Target: RapZ C-terminal domain-containing protein, from Gammaproteobacteria (the sequence may be one domain of it): MTLTVESFGFKGGVPLDADIVFDVRCLPNPYWDPRLRSATGREPSIVAFLEQYPLVGEMLDDIIGWMERWLPAYRSSHRSYLTVAIGCTGGQHRSVYLAERLAHHLAQQQPDVRLRHRELGIHTPVSPSPQEAQGKPECKEP
Starting binder, a minibinder of 82 residues: SNLAEQMSRILDLVVDAEDPDKAAEEAQEIIEEMLRENTKEELRAMIEIKKAEYEEKYKDNKFILAQLQVMFNVLYARVDAL

Here is the predicted structure of the unmutated complex.
């Protein structure tokens, strides 16, 4: 099963291929700060902005938890494709940030994860990070 | 005062966000006007008054409080840069 994690802006409409949609417009909006408007949710300035608000982390944890609970059911249904879409107003900041983290998290657990940022024109496979790969145990040495 | 009304308008735009991005653009225009018309000291004093007012009014809504905090941070940063 190919899992696509997609970011989008509601201004451009909900993607027609989305099977699951998370609306994250309730999260703190970087657009109130004019200095942040030209950046994207991949850039350090936007990451730093969003990570200062506990609600952003809470939303991410809830989305991860929901996906981890229900992905086995979707895989068991013999689907070829599943698309989870995360939307904010413009598709530049909040949705991009969350889609990055969700995609990289799920790629540690399963193969064939793709990341798409619709408003940024990005569509790429996601591989486990070398620093976060499953072969790096959590156990500390004595 | 005009400053009090302008600041209330900005904060009401945050709370009543039918189109948050258009609201943010309108708020930016009002902020630029306030910065031209008032001293740093007047602006800081009004931010403190309005912060206390709006945090009490919305004390039971953590989602509105989080959006308001974004705007208070913008206002402090703009005033501090004067």
């Amino acid at each position: 099963m190919t899992l696509t994690v997609e970011s989008f802006g509601f201004k451009g409409g909900v993607p027609l291929d989305a099977d699951i949609v998370f609306d994250v417009r309730c999260l703190p909006n970087p657009y109130w700060d004019p200095r942040l408007r030209s950046a994207t949710g991949r850039e350090p300035s936007i990451v730093a902005f969003l990570e200062q608000y506990p609600l952003v982390g809470e939303m991410l944890d809830d989305i991860i938890g929901w996906m981890e609970r229900w992905l086995p059911a979707y895989r068991s249904s013999h689907r070829s494709y599943l698309t989870v879409a995360i939307g904010c107003t413009g598709g530049q900041h909040r949705s991009v940030y969350l889609a990055e983290r969700l995609a990289h998290h799920l790629a540690q657990q399963q193969p064939d994860v793709r990341l798409r940022h619709r408003e940024l024109g990005i569509h790429t496979p996601v591989s486990p990070s070398p620093q976060e790969a499953q072969g790096k145990p959590e156990c500390k040495e004595p | 005062s005009n400053l009090a009304e302008q600041m209330s308008r900005i904060l009401d735009l945050v709370v009543d966000a039918e189109d948050p991005d258009k609201a943010a653009e309108e708020a930016q225009e009002i902020i630029e006007e306030m910065l031209r018309e008032n001293t740093k000291e007047e602006l800081r004093a009004m931010i403190e008054i309005k912060k206390a007012e709006y945090e009490e009014k919305y004390k039971d809504n953590k989602f509105i409080l989080a959006q308001l905090q974004v705007m208070f941070n913008v206002l402090y940063a703009r005033v501090d840069a004067l």

Nobody has made or tested any of these binders: the structures are computer models, and every effect on binding is a prediction.

## A27→G

What happens if A27, on the binder's helix 2, loses its only side-chain carbon and becomes glycine? The change is predicted to bind worse than the starting design, which therefore remains the incumbent, the design each new mutant is built on and compared with. A27 rests against the target's W32, and G27 leaves only a trace of that contact. Nearby, binder residue D21 loses its salt bridge with the target's K11, while A23 and Q28 lose their contacts with W32 and P34. New contacts from Q67 and V74 don't make up for this. Glycine offers less surface to an aromatic ring and loosens a helix, which probably explains the loss.

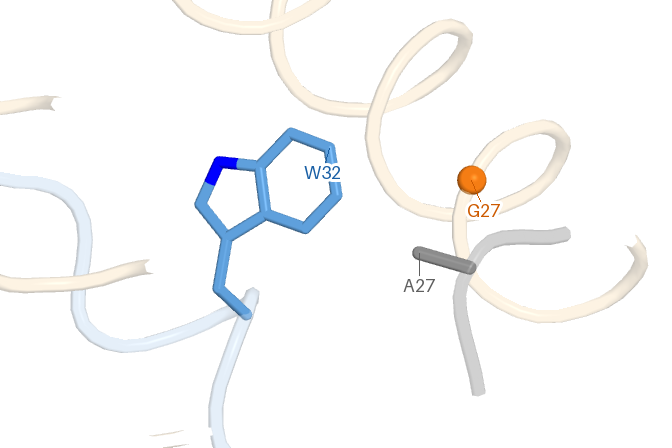
The A27→G change beside the target's W32, with the old side chain in gray, the new one in orange and the target in blue. Here and below, any dashes link polar atoms that lie close in one sampled model; some don't hold up in repeat predictions, and the text doesn't count them.

## E25→D

Can E25, also on helix 2, be shortened by one carbon while keeping its negative charge? This mutant is computed to be neutral, and the incumbent stays. E25 hydrogen-bonds to the target's Y31. D25 gives that up and forms a salt bridge with the target's R37 instead. One polar contact replaces another, so the two may roughly cancel.

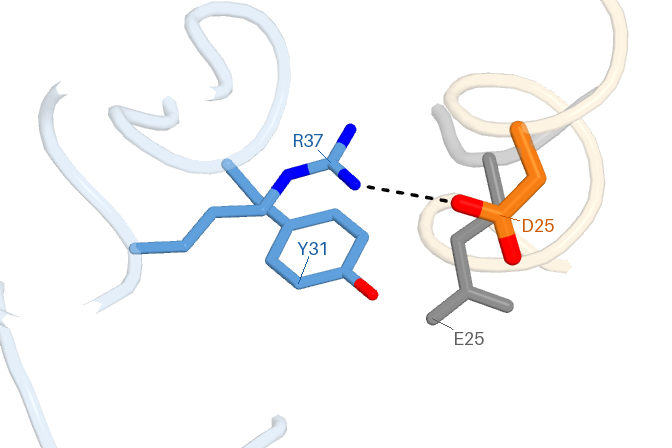
The E25→D change, with the target's Y31 and R37.

## D21→E, E25→D and M71→K

What if the same E25→D change comes with two more: D21→E on helix 2, and M71→K on helix 4? Together they are computed to be strongly unfavorable, and none is kept. E21 holds the salt bridge with the target's K11 and still touches Y31, adding T89. D25 again pairs with R37. K71 still lies against W32, where M71 did, and Q67 gains a hydrogen bond to the backbone of C26. On paper little is lost, so the contacts don't explain the size of the drop. E25→D alone is neutral, which points suspicion at the other two changes or at the combination. One possibility is that a charged lysine is a poor substitute for methionine against an aromatic ring.

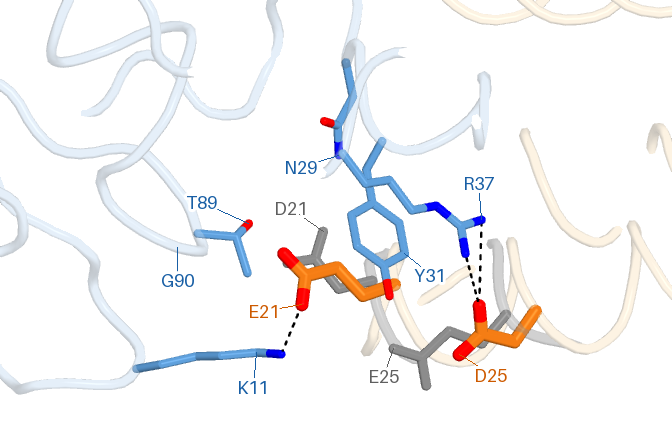
The D21→E and E25→D changes, with the target's K11, N29, Y31, R37, T89 and G90.

## D19→P, K62→R and V70→N

How does the binder respond to a proline at D19, in the loop before helix 2, together with K62→R and V70→N on helix 4? This mutant is predicted to bind worse, so the incumbent is unchanged. D19 has little contact with the target, and P19 has none that lasts. R62 does just what K62 did, lying against the target's L55 and pairing with E58. The biggest shift is at position 70: V70 sits among P28, W32, F49 and Y53, whereas N70 keeps only F49 and adds a hydrogen bond to the backbone of N29. E25, Q28 and N73 also lose contacts. Putting a polar side chain in a greasy pocket is a likely cause, though the three changes aren't separated here.

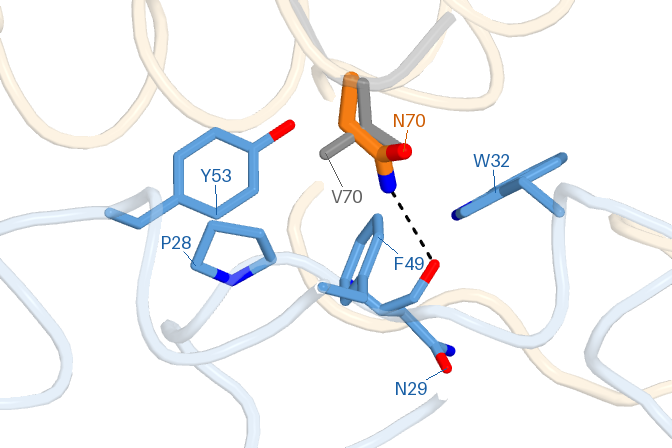
The V70→N change, with the target's P28, N29, W32, F49 and Y53.

## F63→L

Does F63, on helix 4, need its aromatic ring, or will leucine do? Leucine is predicted to bind worse, and F63 stays. F63 lies against the target's L55. L63 keeps that contact and even reaches C26, so the contact list gives no clear reason for the loss. Leucine is smaller than phenylalanine, and it may simply fill the space less well.

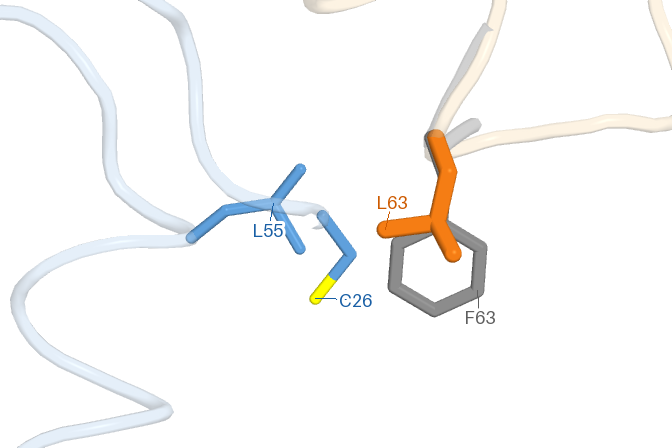
The F63→L change, with the target's C26 and L55.

## A66→E

Could A66, a small residue on helix 4 that just grazes the target's P28, Y53 and L55, do more as a glutamate? The change is computed to be unfavorable, and the incumbent holds. E66 does gain contacts: it lies against Y53 and L55, and its side chain hydrogen-bonds to the backbone of L55. Elsewhere, though, D21 loses its contact with K11 alongside their salt bridge, and Q67 no longer touches P28. A larger side chain in this close-fitting spot probably disturbs its neighbors more than its own contacts repay.

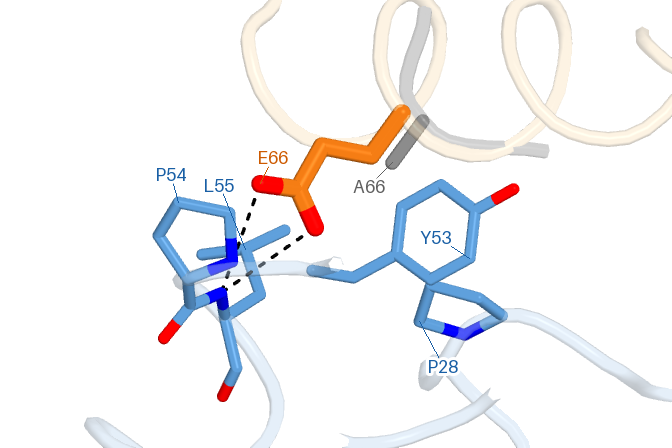
The A66→E change, with the target's P28, Y53, P54 and L55.

## V70→I

If asparagine is a doubtful fit at position 70, what about isoleucine, which is as greasy as valine and just one carbon larger? This mutant is predicted to bind far worse, and V70 is retained. I70 keeps the target's P28, F49 and Y53 but loses W32, and its neighbor Q69 loses its contact with Y53. The pocket seems to be already full with valine, so even one extra carbon may not fit.

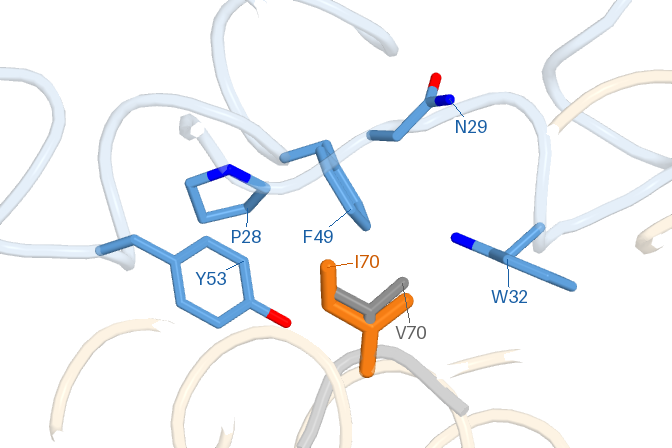
The V70→I change, with the target's P28, N29, W32, F49 and Y53.

## A66→R

Does position 66 prefer a long side chain with a positive charge? Arginine here is computed to be strongly unfavorable, and A66 stays in the incumbent. R66 touches the target's L55, but K62 loses both its contact with L55 and its salt bridge with E58. F63 moves off L55 and onto C26, while V74 picks up W32. As with glutamate at this position, the likeliest problem is size: the newcomer takes space its neighbors were using.

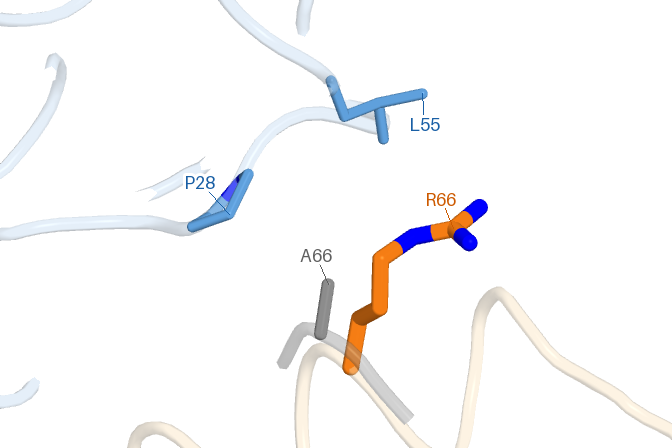
The A66→R change, with the target's P28 and L55.

## Q28→D

What if Q28, near the end of the helix 2 contact surface, trades its neutral side chain for a shorter, negatively charged one? The mutant is predicted to bind better, and it becomes the new incumbent. Q28 lies against the target's P34. D28 gives up that contact and forms a salt bridge with R37. Matching a negative charge to the target's positive one is the probable source of the gain, and E25 keeps its hydrogen bond to Y31 at the same time.

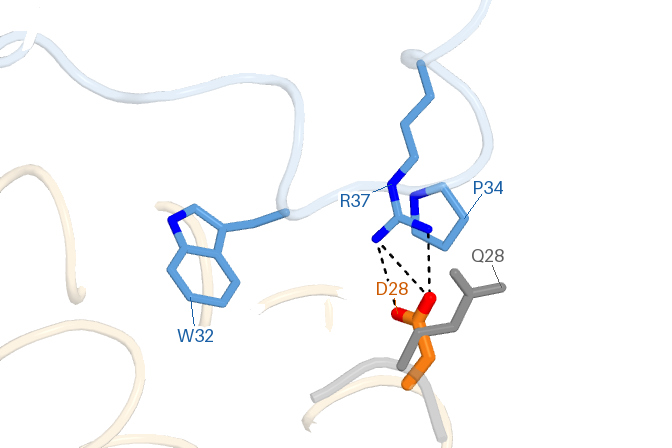
The Q28→D change, with the target's W32, P34 and R37.

## A23→V, A24→F and A77→G

With D28 in place, can helix 2 carry bulkier residues, A23→V and A24→F, while A77→G trims helix 4? The combination is computed to be strongly unfavorable, and all three changes are dropped. V23 still meets W32, and F24 touches Y31, W32 and R37, one residue more than A24 did. A77's faint contact with R35 disappears. Meanwhile D21 swaps its K11 salt bridge and Y31 contact for new partners, N29, T89 and R94, and E25 loses its hydrogen bond to Y31. The added bulk may push helix 2 out of place, but the test can't say which change matters most.

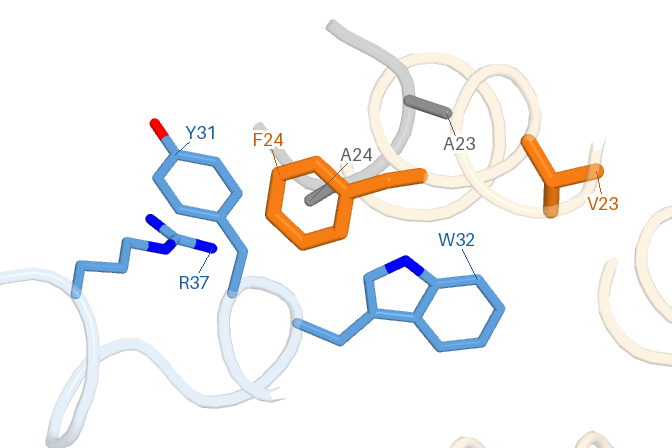
The A24→F and A23→V changes, with the target's Y31, W32 and R37.

## A23→G

And if A23 is made smaller instead of larger? Glycine at this position is predicted to bind about as well as alanine, and the incumbent stays. A23 rests on the target's W32, and G23 all but loses that contact. L13, on helix 1, now reaches W32, which may make up the difference.

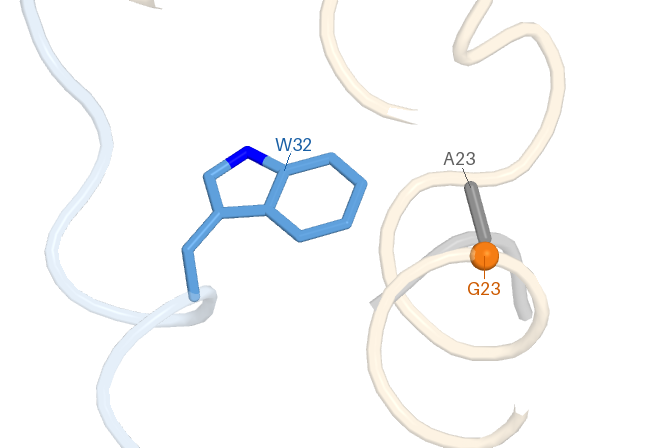
The A23→G change, with the target's W32.

## A24→L

Is A24 open to a larger side chain when nothing else changes? Leucine is computed to be strongly unfavorable, so A24 remains. L24 touches the same two target residues as alanine, Y31 and W32. The damage shows up next door, where D21 loses its contact with Y31 and E25 loses its hydrogen bond to the same residue. Leucine is probably too bulky for the narrow gap here.

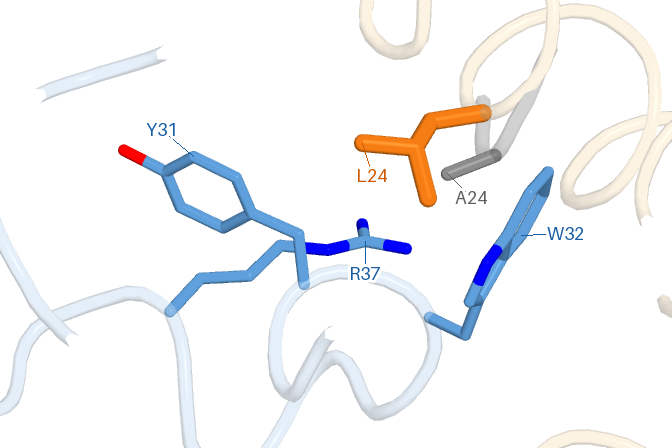
The A24→L change, with the target's Y31, W32 and R37.

## A77→D

Can a new charge at A77, on helix 4, make use of the target's nearby R35? It can reach it, but the mutant is computed to be neutral and the incumbent doesn't change. A77 only grazes R35, while D77 forms a full salt bridge with it. An exposed salt bridge often gains little, because both charges must give up water to form it, and that may be the case here.

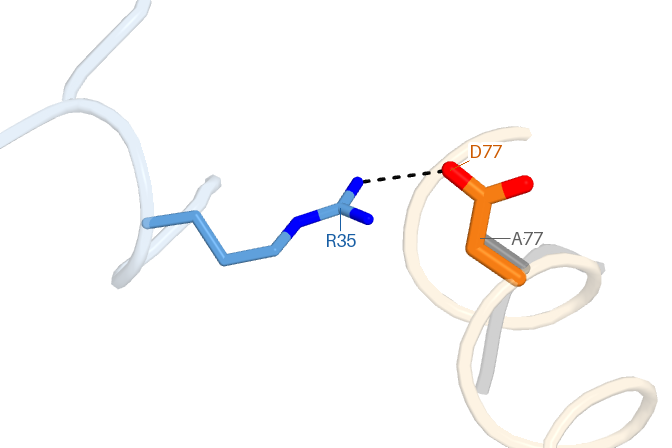
The A77→D change, with the target's R35.

## D21→Q, K62→R and R78→F

What do three changes do together: D21→Q on helix 2, with K62→R and R78→F on helix 4? The mutant is predicted to bind better and takes over as the incumbent. Q21 replaces the salt bridge with K11 by a hydrogen bond, stays against Y31 and adds T89. R62 repeats K62's contacts with L55 and E58. R78 has no lasting contact with the target, but F78 lies against P34 and R35. That new aromatic contact is a plausible source of the gain, though no test separates the three.

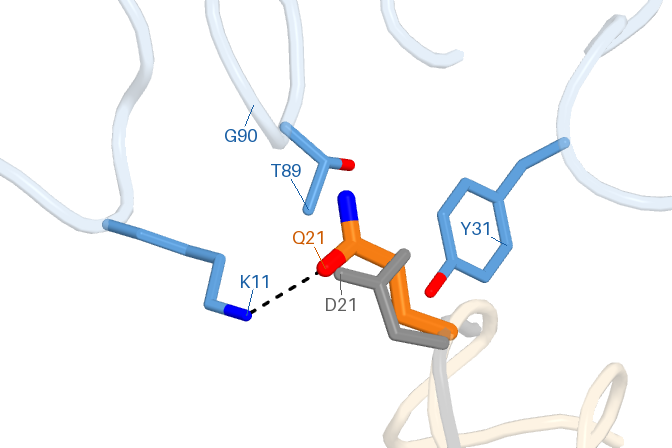
The D21→Q change, with the target's K11, Y31, T89 and G90.

## N73→I

Would N73, on helix 4, do better as a greasy isoleucine? The change is predicted to bind worse, and N73 stays. N73 hydrogen-bonds to the target's Y53. I73 can't form that bond and only skims Q52 and Y53. The lost hydrogen bond is the likely reason.

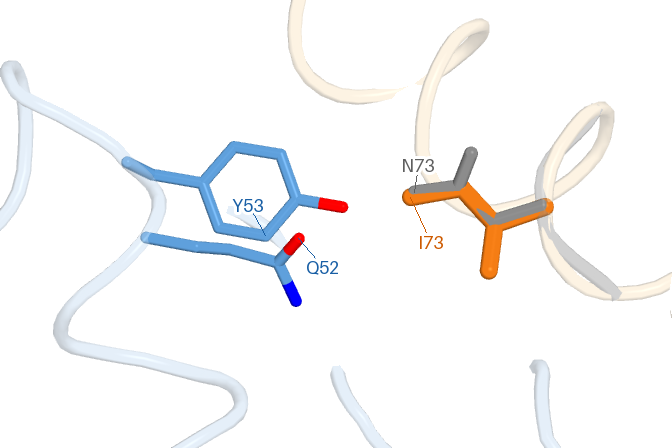
The N73→I change, with the target's Q52 and Y53.

## E48→A

Finally, does E48, on helix 3 and away from the target, matter at all? Replacing it with alanine is computed to be neutral, and the incumbent stands. Neither side chain touches the target, which fits the result.

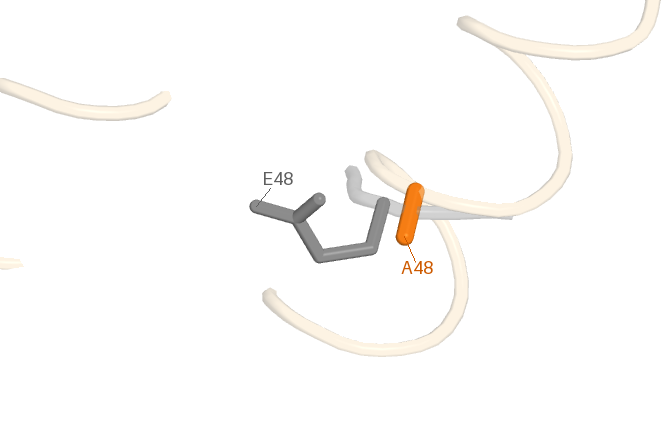
The E48→A change, with no target residue close enough to be drawn.

## The best design, and what this target wants

The overall best is the last incumbent, which carries Q28→D, D21→Q, K62→R and R78→F. It is predicted to bind far better than the starting design.

Final binder: SNLAEQMSRILDLVVDAEDPQKAAEEADEIIEEMLRENTKEELRAMIEIKKAEYEEKYKDNRFILAQLQVMFNVLYAFVDAL

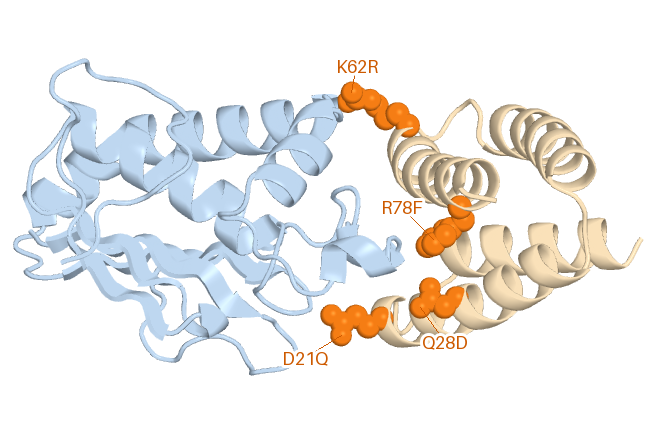
The whole final complex, with the target in pale blue, the binder in pale orange, and the side chains that differ from the start as orange spheres.

The predictions favor two binder helices, 2 and 4, set closely around the target's W32. On helix 2, small residues do best: alanine at 24, where leucine alone is far worse, and alanine at 27, where glycine is worse. Position 23 accepts alanine or glycine; valine has been tried only in a poor combination.

Around them, polar side chains suit the target's polar and charged residues. Aspartate at 28 pairs with R37, and glutamate or aspartate works at 25. Glutamine at 21 is part of a winning combination, so its own share is unknown.

On helix 4, valine at 70 fits a greasy pocket formed by P28, W32, F49 and Y53. Isoleucine is far worse there, and asparagine does poorly in company. Position 63 favors phenylalanine over leucine, 66 wants to stay small, and 73 needs a side chain that can hydrogen-bond to Y53. Lysine and arginine make the same contacts at 62, and phenylalanine at 78 looks promising but hasn't been isolated.

What to avoid, then, is bulk where the helices sit close to the target, and trusting a new contact for its own sake. Several mutants gain one and are still predicted to bind no better, often because their neighbors lose theirs.